The surface this binder covers is a mostly helical face of HupB, the DNA-binding protein HU-beta from Alphaproteobacteria. Along one helix it runs from a row of aspartates through a small hydrophobic patch to a pair of lysines, with another lysine from near the N-terminus alongside. The binder is an antibody Fv. Every structure here is a model, and every effect on binding is a computed estimate that has not been tested at the bench.

Target sequence: MNKAELAKAISDKAGITRAQAGDAIDTFVDSIVAAGKKGDTVQLAGFGTFHAKHREAREVRNPRTGEKMTSKAKTSLAFRPASALKDI

Starting Fv: VH: QVQLVQSGAEVKKPGASVKVSCKAFGYTFDDYDIHWVRQAPGQGLEWVGWIYPYSGETNYAQKFQGRVTMTRDTSISTAYMELSRLRSDDTAVYYCARARLILKYFNIWGQGTMVTVSS VL: DIQMTQSPSSVSASVGDRVTIACRASESIDSSLNWYQQRPGKAPQLLITAASSLKSGVPSRFSGSGSGTDFTLTINSLQPEDFATYYCQQTKEDPFTFGGGTKLEIK

Folding the sequences together gives this model.
């Protein structure tokens, strides 16, 4: 299922146009990403929590040359399912 | 109502600098990148760069590296684009636009600011 | 950088006509292609995202198609308000380049 198919499913069930459903999906995703970029969470009760996962810069070695280098600090988006959804 | 409102038209001489402002209304300014796009008279759209207001991080098109500076003041929800060492071919309408975070399309545009560079 | 080539650069058409505008990317952009309409003296307005998804409020006579490198915008049954310039834009990667534009003029 892609975004277009999801928008159709929402449109059919929620009584809004596909374009409105598509915009709602885009806004939902943007809200989760914006929260993650700020270190905030988005919690949907019964479904789970979207959160940022930050990895610090670390000293590593280039696997090809053995040369010391610093890995970049990274922030990524992660999802923690609610306990009820961990075995579905 | 979500909108972007830009500063007024400017007339500059070659070698000067210009600073265009873009004030955001109706949404959380920090959340979305602000992109700058220019359009010379009778020409197409040219991407200049973006700023992420939360962090102040920027990315500029190579053509503008060293001449453009994008800043923001989050306390007044305003982004700025400054272009230095102006030339006559910098004469254009300068737009700010808000981009979505994943798909990156520009769904809200400012009204544009005409910058005229003439001797 | 990914270069976007639009064709034609201009087209003359009458109210009620069907018009197709092409946009080609220099490398695959999957479906990361947007279409904008710009009326004279106005800022661009978003029409289509992800190659084929209509923005809310855009008339159904507009449609987009394509993926990879070749994309089209189709306007069925042209209306007086559709005489404008149309731009494609790729958003696969920075810099987010635009096509050169297609001016749609009344015949």

Binder residues carry H: or L: for the heavy or light chain, and residues without a prefix belong to the target. Numbering is sequential along each chain and follows no antibody scheme.

At the start, CDR-H3 lies across the middle of the site. H:R100 forms salt bridges with D23 and D30 and hydrogen bonds to T27 and the D26 backbone, while H:Y105 also hydrogen bonds to D26. H:L101 and H:I102 together cover V29, V33 and A34, and H:Y32 of CDR-H1 rests against D30. At the basic end, H:D31 pairs with K38, and H:Y52 and H:Y54 lie against K37 and K38 respectively. At the other end, L:S56 meets A19. Each mutant is made from, and compared with, the best design so far, which I call the parent.

The first mutant, H:L103Y, is a better predicted binder. The leucine in CDR-H3 only grazes K3 and D26, whereas the tyrosine settles against both, probably because its ring reaches farther and offers a broader surface. The H:I102 backbone also gains a hydrogen bond to D30, although H:R100 loses its salt bridge with D23. This mutant becomes the parent.

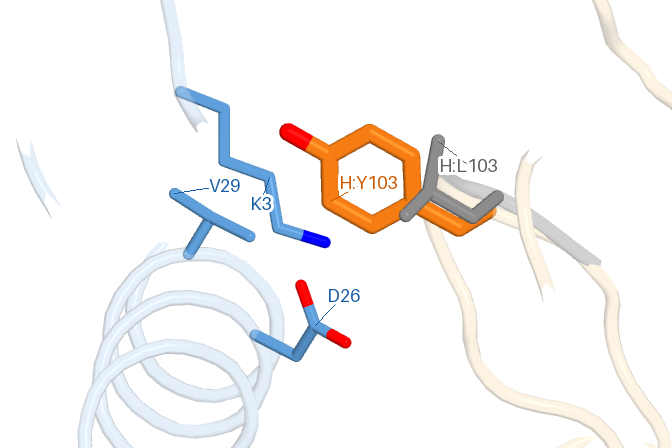
H:L103Y beside K3, D26 and V29, with the old side chain in gray, the new one in orange and target residues in blue. The close-ups each come from a single predicted structure, whose polar contacts are dashed; some don't hold up in repeat predictions, and the text doesn't count them.

With H:Y103L, L:S32N and L:K92E together, predicted affinity decreases. Position H:103 returns to skimming K3 and D26, and the H:I102 backbone bond to D30 goes. Neither light-chain position has a steady contact before or after. L:K55 gains a salt bridge with D23 and L:S56 packs against A19, but these apparently do not make up for the missing ring.

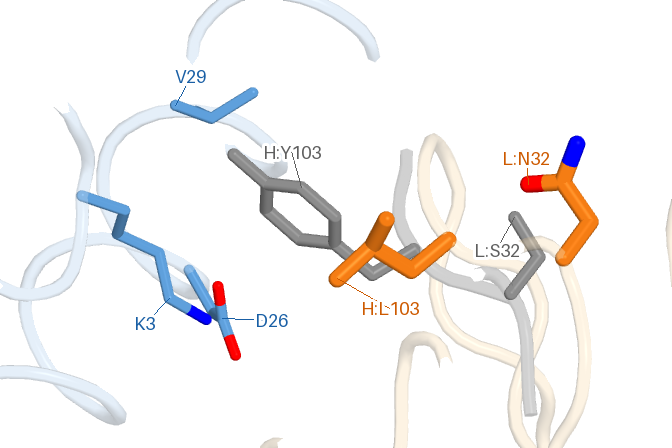
H:Y103L and L:S32N, shown with target residues K3, D26 and V29.

Combining H:Y52D, H:N107D and L:S53D makes the modelled interaction stronger. In CDR-H2, a tyrosine that simply leans on K37 gives way to an aspartate that forms a salt bridge with it. L:D53 comes just within reach of K3, and position H:107 still has no lasting contact. Elsewhere, H:D30 pairs with K38 and L:S56 hydrogen bonds to D23. Better charge matching to the lysines is a plausible reason, though no replacement is tested alone. All three are carried forward.

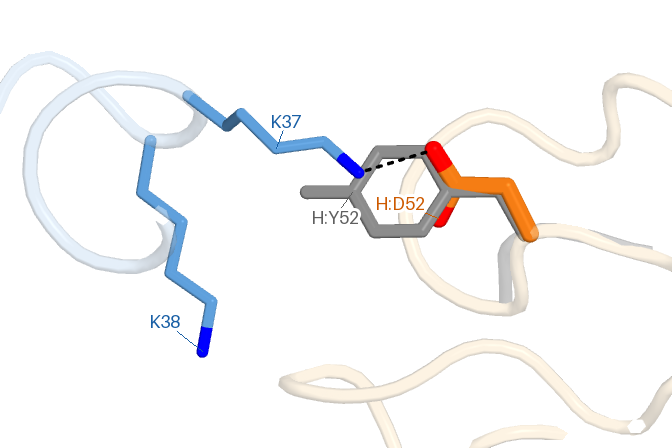
H:Y52D next to the target's K37 and K38.

The mutant carrying H:Y32K, H:R100H and H:L101K is a far poorer predicted binder. It cannot be placed reliably on the target, so there are no new contacts to read. In the parent, all three positions touch D30, with H:R100 also bonding to T27 and H:L101 covering V33 and A34. Histidine is shorter than arginine and mostly neutral, and lysine brings a charge to a nonpolar patch, so either could be costly.

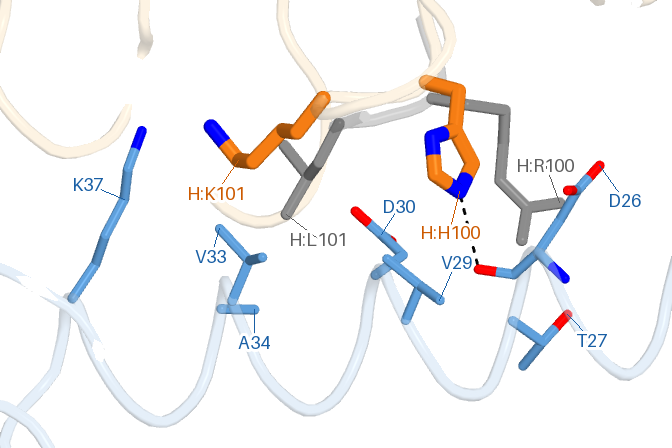
H:R100H and H:L101K, with the target helix from D26 to K37.

For H:Y54Q, H:R100Y and H:L101H, predicted affinity decreases sharply. H:Q54 still lies against K38. H:Y100 keeps the hydrogen bond to T27 and rests on D26 and D30, but cannot form arginine's salt bridge. H:H101 retains the backbone bond to D30 while trading V33 for K37. The contacts of H:Y32 with D30, H:Y103 with K3 and L:S56 with D23 also go, though H:Y103 picks up V29. Much of the site stays covered, which suggests that coverage is not enough without matching chemistry.

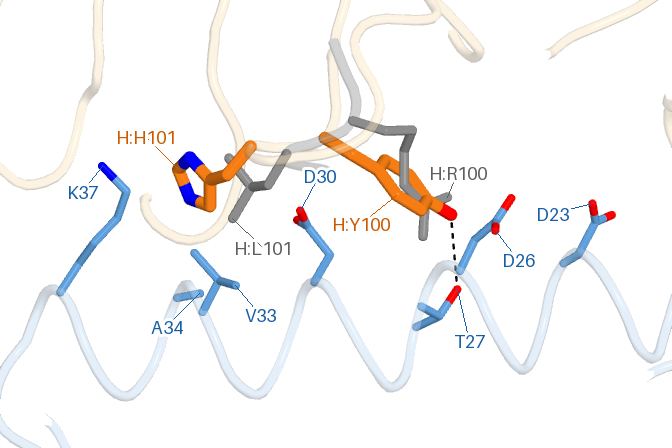
H:L101H and H:R100Y among target residues including D26, T27, D30, V33 and K37.

On its own, H:T28W is inferior to the parent by the score. The threonine in CDR-H1 only brushes K38, and the tryptophan finds no steady contact at all. So small a change in contacts does not really explain the decline.

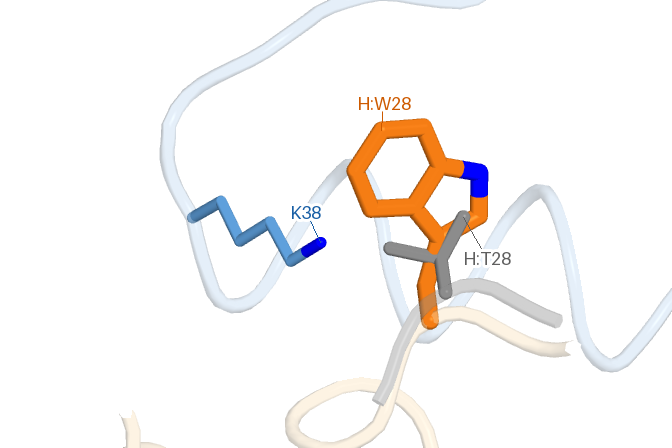
H:T28W, shown with K38 of the target.

Next come H:R100H, H:Y105H and L:L54Y, and the modelled interaction gets much weaker. No dependable binding pose emerges. The replacements remove the arginine that holds T27 and D30 and the tyrosine that bonds to D26, and they enlarge a residue that hardly reaches A19. Disrupted bonding to the acidic row seems the likeliest cause, but the effects cannot be separated.

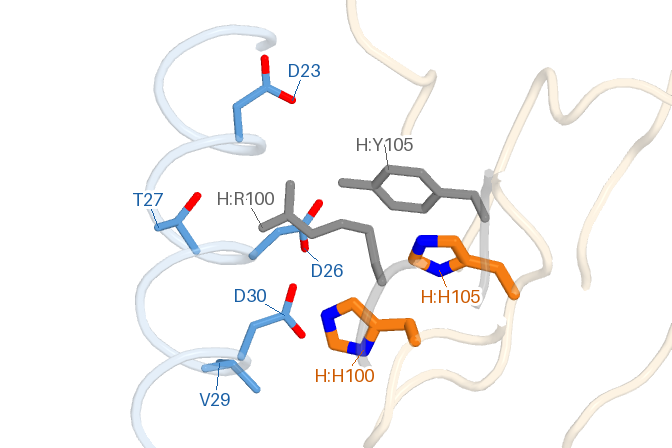
H:R100H and H:Y105H with D23, D26, T27, V29 and D30.

The combination of H:D52E, H:Y54E and L:S56Y is predicted to bind far more weakly. Its position on the target is uncertain. In the parent, these residues supply the salt bridge to K37, packing against K38 and a hydrogen bond to D23, respectively. Glutamates near lysines look reasonable on charge alone, but side-chain length and the lost ring may matter, as may crowding of negative charge in CDR-H2.

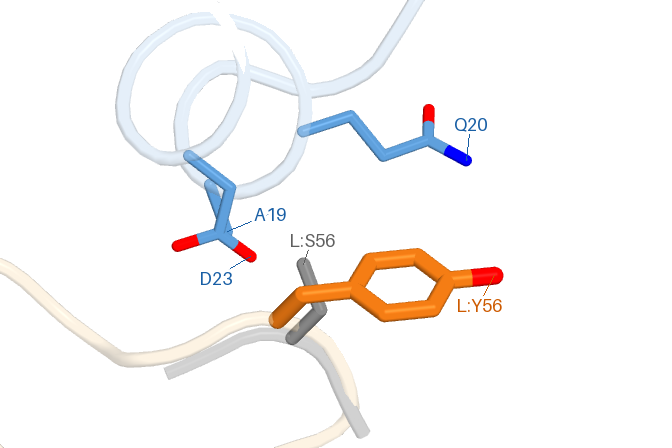
L:S56Y near target residues A19, Q20 and D23.

Making H:D31F, H:R100G and H:Y103L gives a much poorer predicted binder. H:F31 lies against A34 and K38 but has no charge to pair with the lysine. H:G100 scarcely reaches D30, giving up the salt bridge and the T27 hydrogen bond, and H:L103 again only grazes K3 and D26. L:S56 now bonds to D23 through backbone. The size of the drop probably reflects several parts of the interface weakening at once.

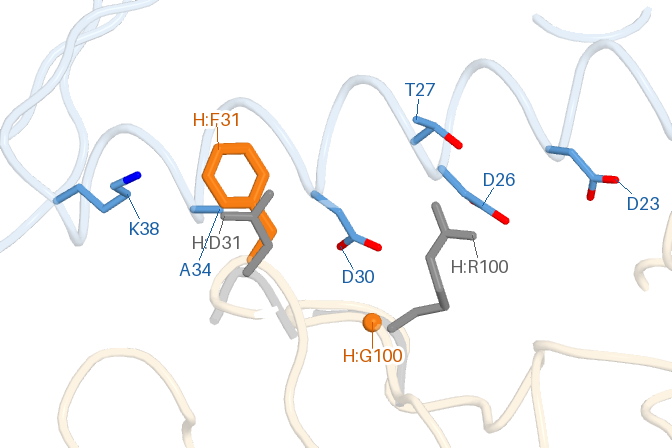
H:D31F and H:R100G with target residues including T27, D30, A34 and K38.

When H:L101F, H:I102D and L:L54G are introduced, predicted affinity decreases steeply. The model offers no trustworthy arrangement of the complex. The parent's H:L101 and H:I102 cover the hydrophobic patch and bond to D30 through their backbones, while L:L54 is marginal. An aspartate at H:102 would face valines close to the target's own negative charges, a likely penalty, although the bulkier phenylalanine or flexible glycine could contribute.

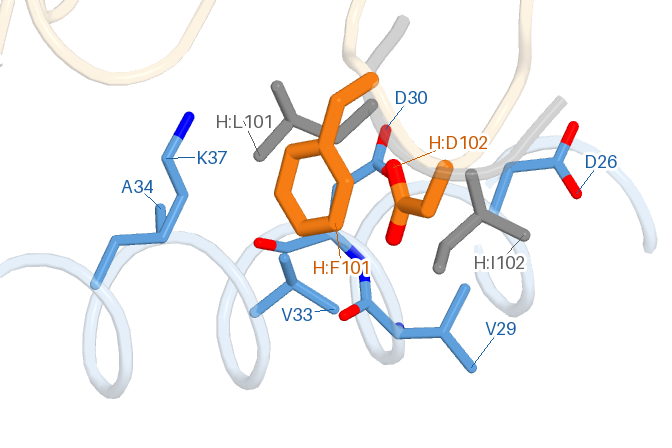
H:L101F and H:I102D overlaid on the parent's pose, near V29, D30, V33 and A34.

The set H:D31E, H:Y32N and H:Y54W is far inferior by the score. It too lacks a reliable pose. The parent uses H:D31 against A34 and K38, H:Y32 against D30 and H:Y54 against K38. Glutamate keeps the charge and tryptophan keeps an aromatic ring, but both add size, while asparagine removes a ring. Poor shape matching is possible, though there are no contacts to confirm it.

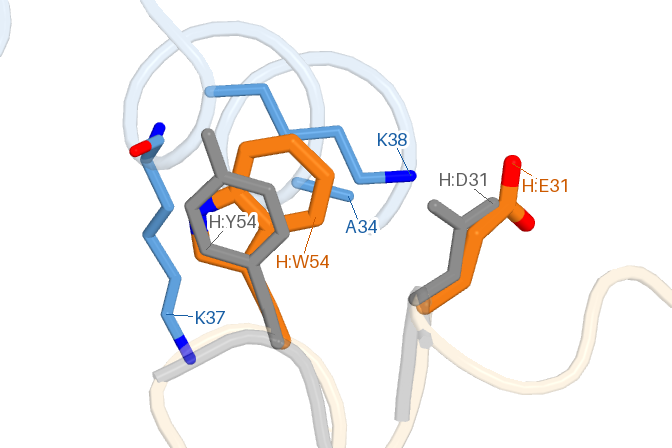
H:Y54W and H:D31E superimposed on the parent's pose, with A34, K37 and K38.

With H:D30S, H:I102V and L:S56Y, the Fv is predicted to bind more tightly. H:S30 holds K38 by a hydrogen bond in place of a salt bridge. H:V102 keeps V29 and the backbone bond to the target's D30 but lets go of V33. In CDR-L2, L:Y56 exchanges the hydrogen bond to D23 for packing against A19 and Q20, and H:R100 regains its salt bridge with D23. The gains at that end may outweigh the trimmed contacts elsewhere. L:S56Y also appears in the much weaker mutant with the CDR-H2 glutamates, so its companions evidently matter. All three replacements join the parent.

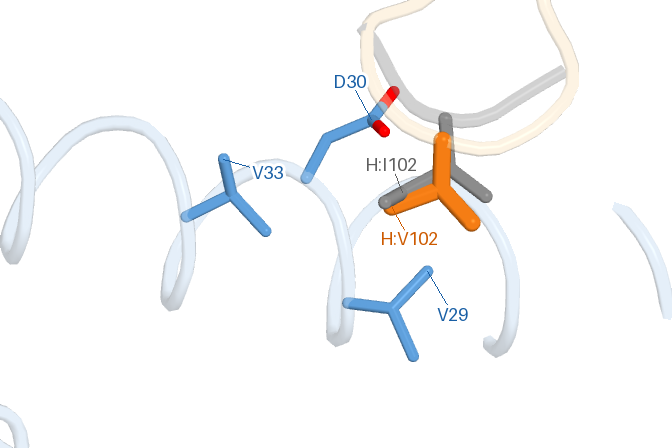
H:I102V beside V29, D30 and V33 of the target.

Adding H:T28W, H:S30Y and H:V102L to this parent makes the modelled interaction far weaker. The Fv has no convincing placement. All three side chains grow: at a position that brushes K38, at one that hydrogen bonds to it, and at one that sits on V29. Crowding is a reasonable guess, and H:T28W is already unfavorable alone in the previous parent, so the leucine cannot be singled out.

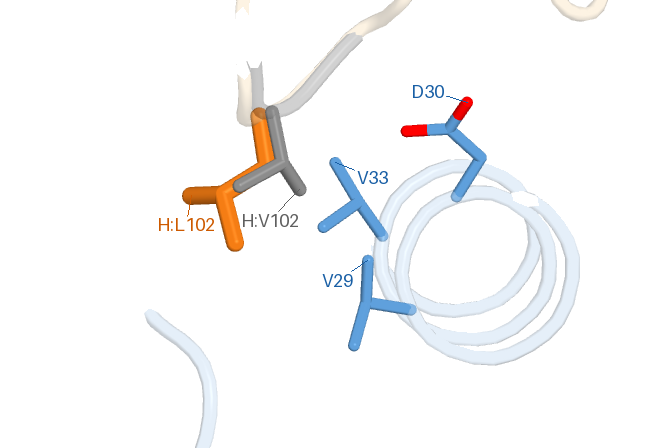
H:V102L with target residues V29, D30 and V33.

The single replacement H:Y103W yields a poorer predicted binder. Tryptophan keeps K3 and D26 and adds V29, and H:D33 gains a salt bridge with K37, but H:R100 loses D23. That same loss accompanies the favorable H:L103Y, so the contacts do not fully account for the result. With leucine and tryptophan both ranking below it, tyrosine may offer the best balance of size and polarity among the three.

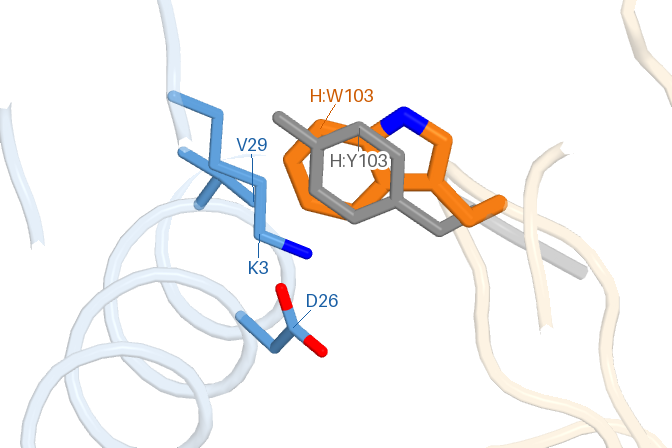
H:Y103W alongside K3, D26 and V29.

Predicted affinity decreases greatly with H:D31I, H:Y103L and L:Y56S. H:I31 touches A34 and K38 and makes a backbone hydrogen bond with K37, but the salt bridge is gone. Nearby, H:S30 and H:Y54 lose K38, and H:Y32 loses D30. H:L103 makes only glancing contact, while L:S56 keeps Q20, drops A19 and gains a backbone bond with D23. New salt bridges from L:D53 to K3 and L:K55 to D26 apparently cannot offset the heavy chain's looser hold.

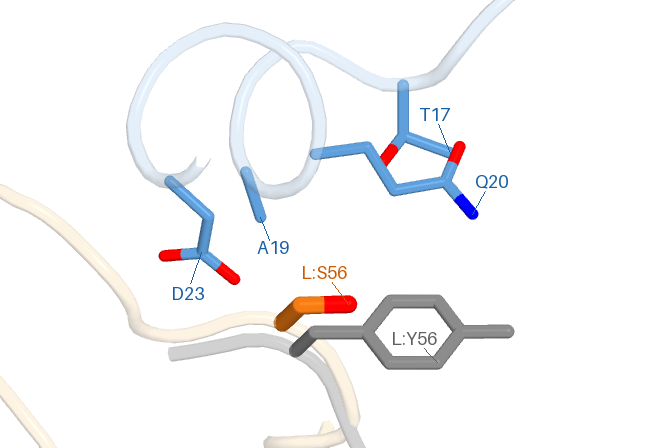
L:Y56S with T17, A19, Q20 and D23 of the target.

A mutant with H:R100G, H:Y103L and L:E93F is predicted to bind much more weakly. Glycine forfeits the arginine's bonds to D23, T27 and D30, leucine hardly meets K3 and D26, and L:93 has no steady contact in either form. H:L101 stops packing against D30, and H:Y105 shifts its hydrogen bond from D26 to D30. H:D33 pairs with K37 and L:D53 with K3, which again suggests that peripheral salt bridges are no substitute for the central contacts.

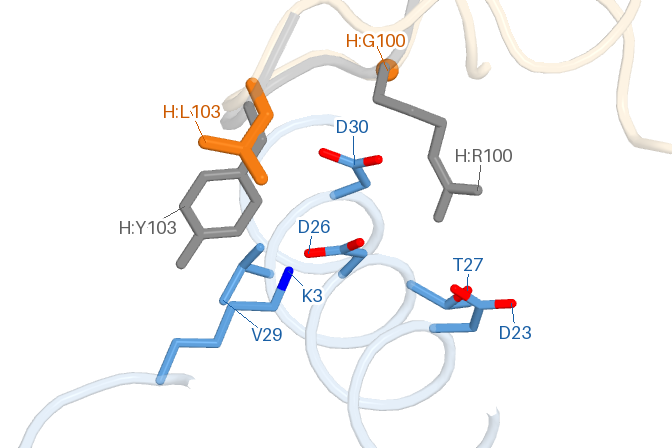
H:R100G and H:Y103L among K3, D23, D26, T27, V29 and D30.

L:L54N leaves predicted affinity essentially unchanged. Leucine and asparagine alike only skim A19, so this CDR-L2 side chain probably contributes little to the interface. The parent stays as it is.

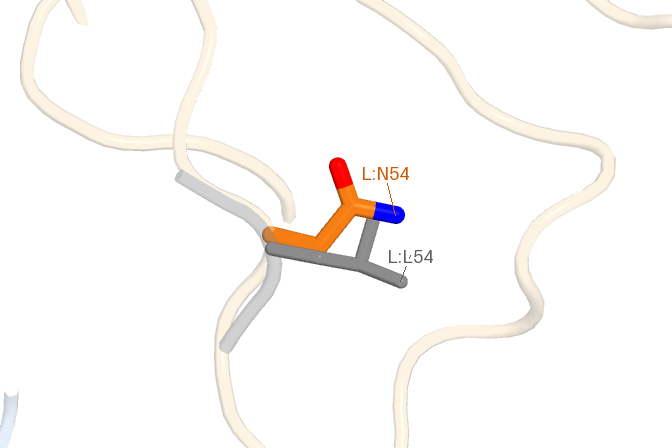
Close-up of L:L54N, with no target residue near enough to draw.

The best design of the series therefore carries H:D30S, H:Y52D, H:I102V, H:L103Y, H:N107D, L:S53D and L:S56Y. It is a far better predicted binder than the starting Fv, and its interface is modelled with moderate confidence.

Final Fv: VH: QVQLVQSGAEVKKPGASVKVSCKAFGYTFSDYDIHWVRQAPGQGLEWVGWIDPYSGETNYAQKFQGRVTMTRDTSISTAYMELSRLRSDDTAVYYCARARLVYKYFDIWGQGTMVTVSS VL: DIQMTQSPSSVSASVGDRVTIACRASESIDSSLNWYQQRPGKAPQLLITAASDLKYGVPSRFSGSGSGTDFTLTINSLQPEDFATYYCQQTKEDPFTFGGGTKLEIK

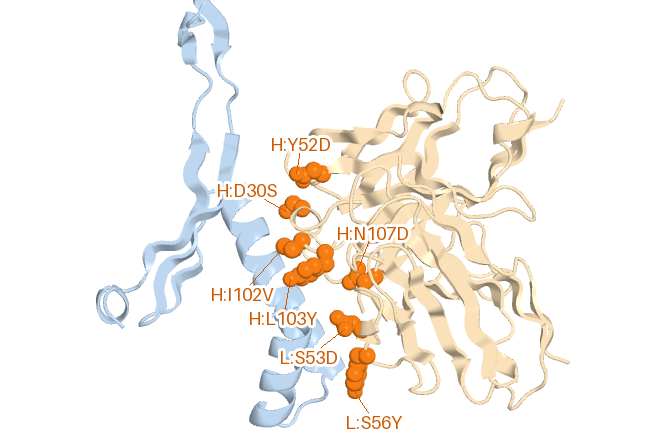
The whole final complex, with the target in pale blue, the binder in pale orange and side chains that differ from the start as orange spheres.

The predictions favor a binder that follows the changing chemistry of this helix, with CDR-H3 carrying the center. Against the acidic row, that means arginine at H:100 for D23, T27 and D30, tyrosine at H:105 for D26, and tyrosine at H:103 across K3 and D26. H:Y32 on D30 and a salt bridge from L:K55 to D23 flank them. Over V29, V33 and A34, the favored side chains are aliphatic, leucine at H:101 and valine or isoleucine at H:102, with their backbones bonding to D30. The lysines K37 and K38 are best met by aspartates at H:52 and H:31, supported by H:Y54 and H:S30. At the opposite end, L:Y56 covers A19 and Q20.

The models argue against leucine or tryptophan at H:103 and tryptophan at H:28, each of which is compared in isolation. They also disfavor mutants that remove H:R100, put charge on the hydrophobic patch or make H:31 nonpolar, although those replacements occur only in combination and their individual costs are less certain.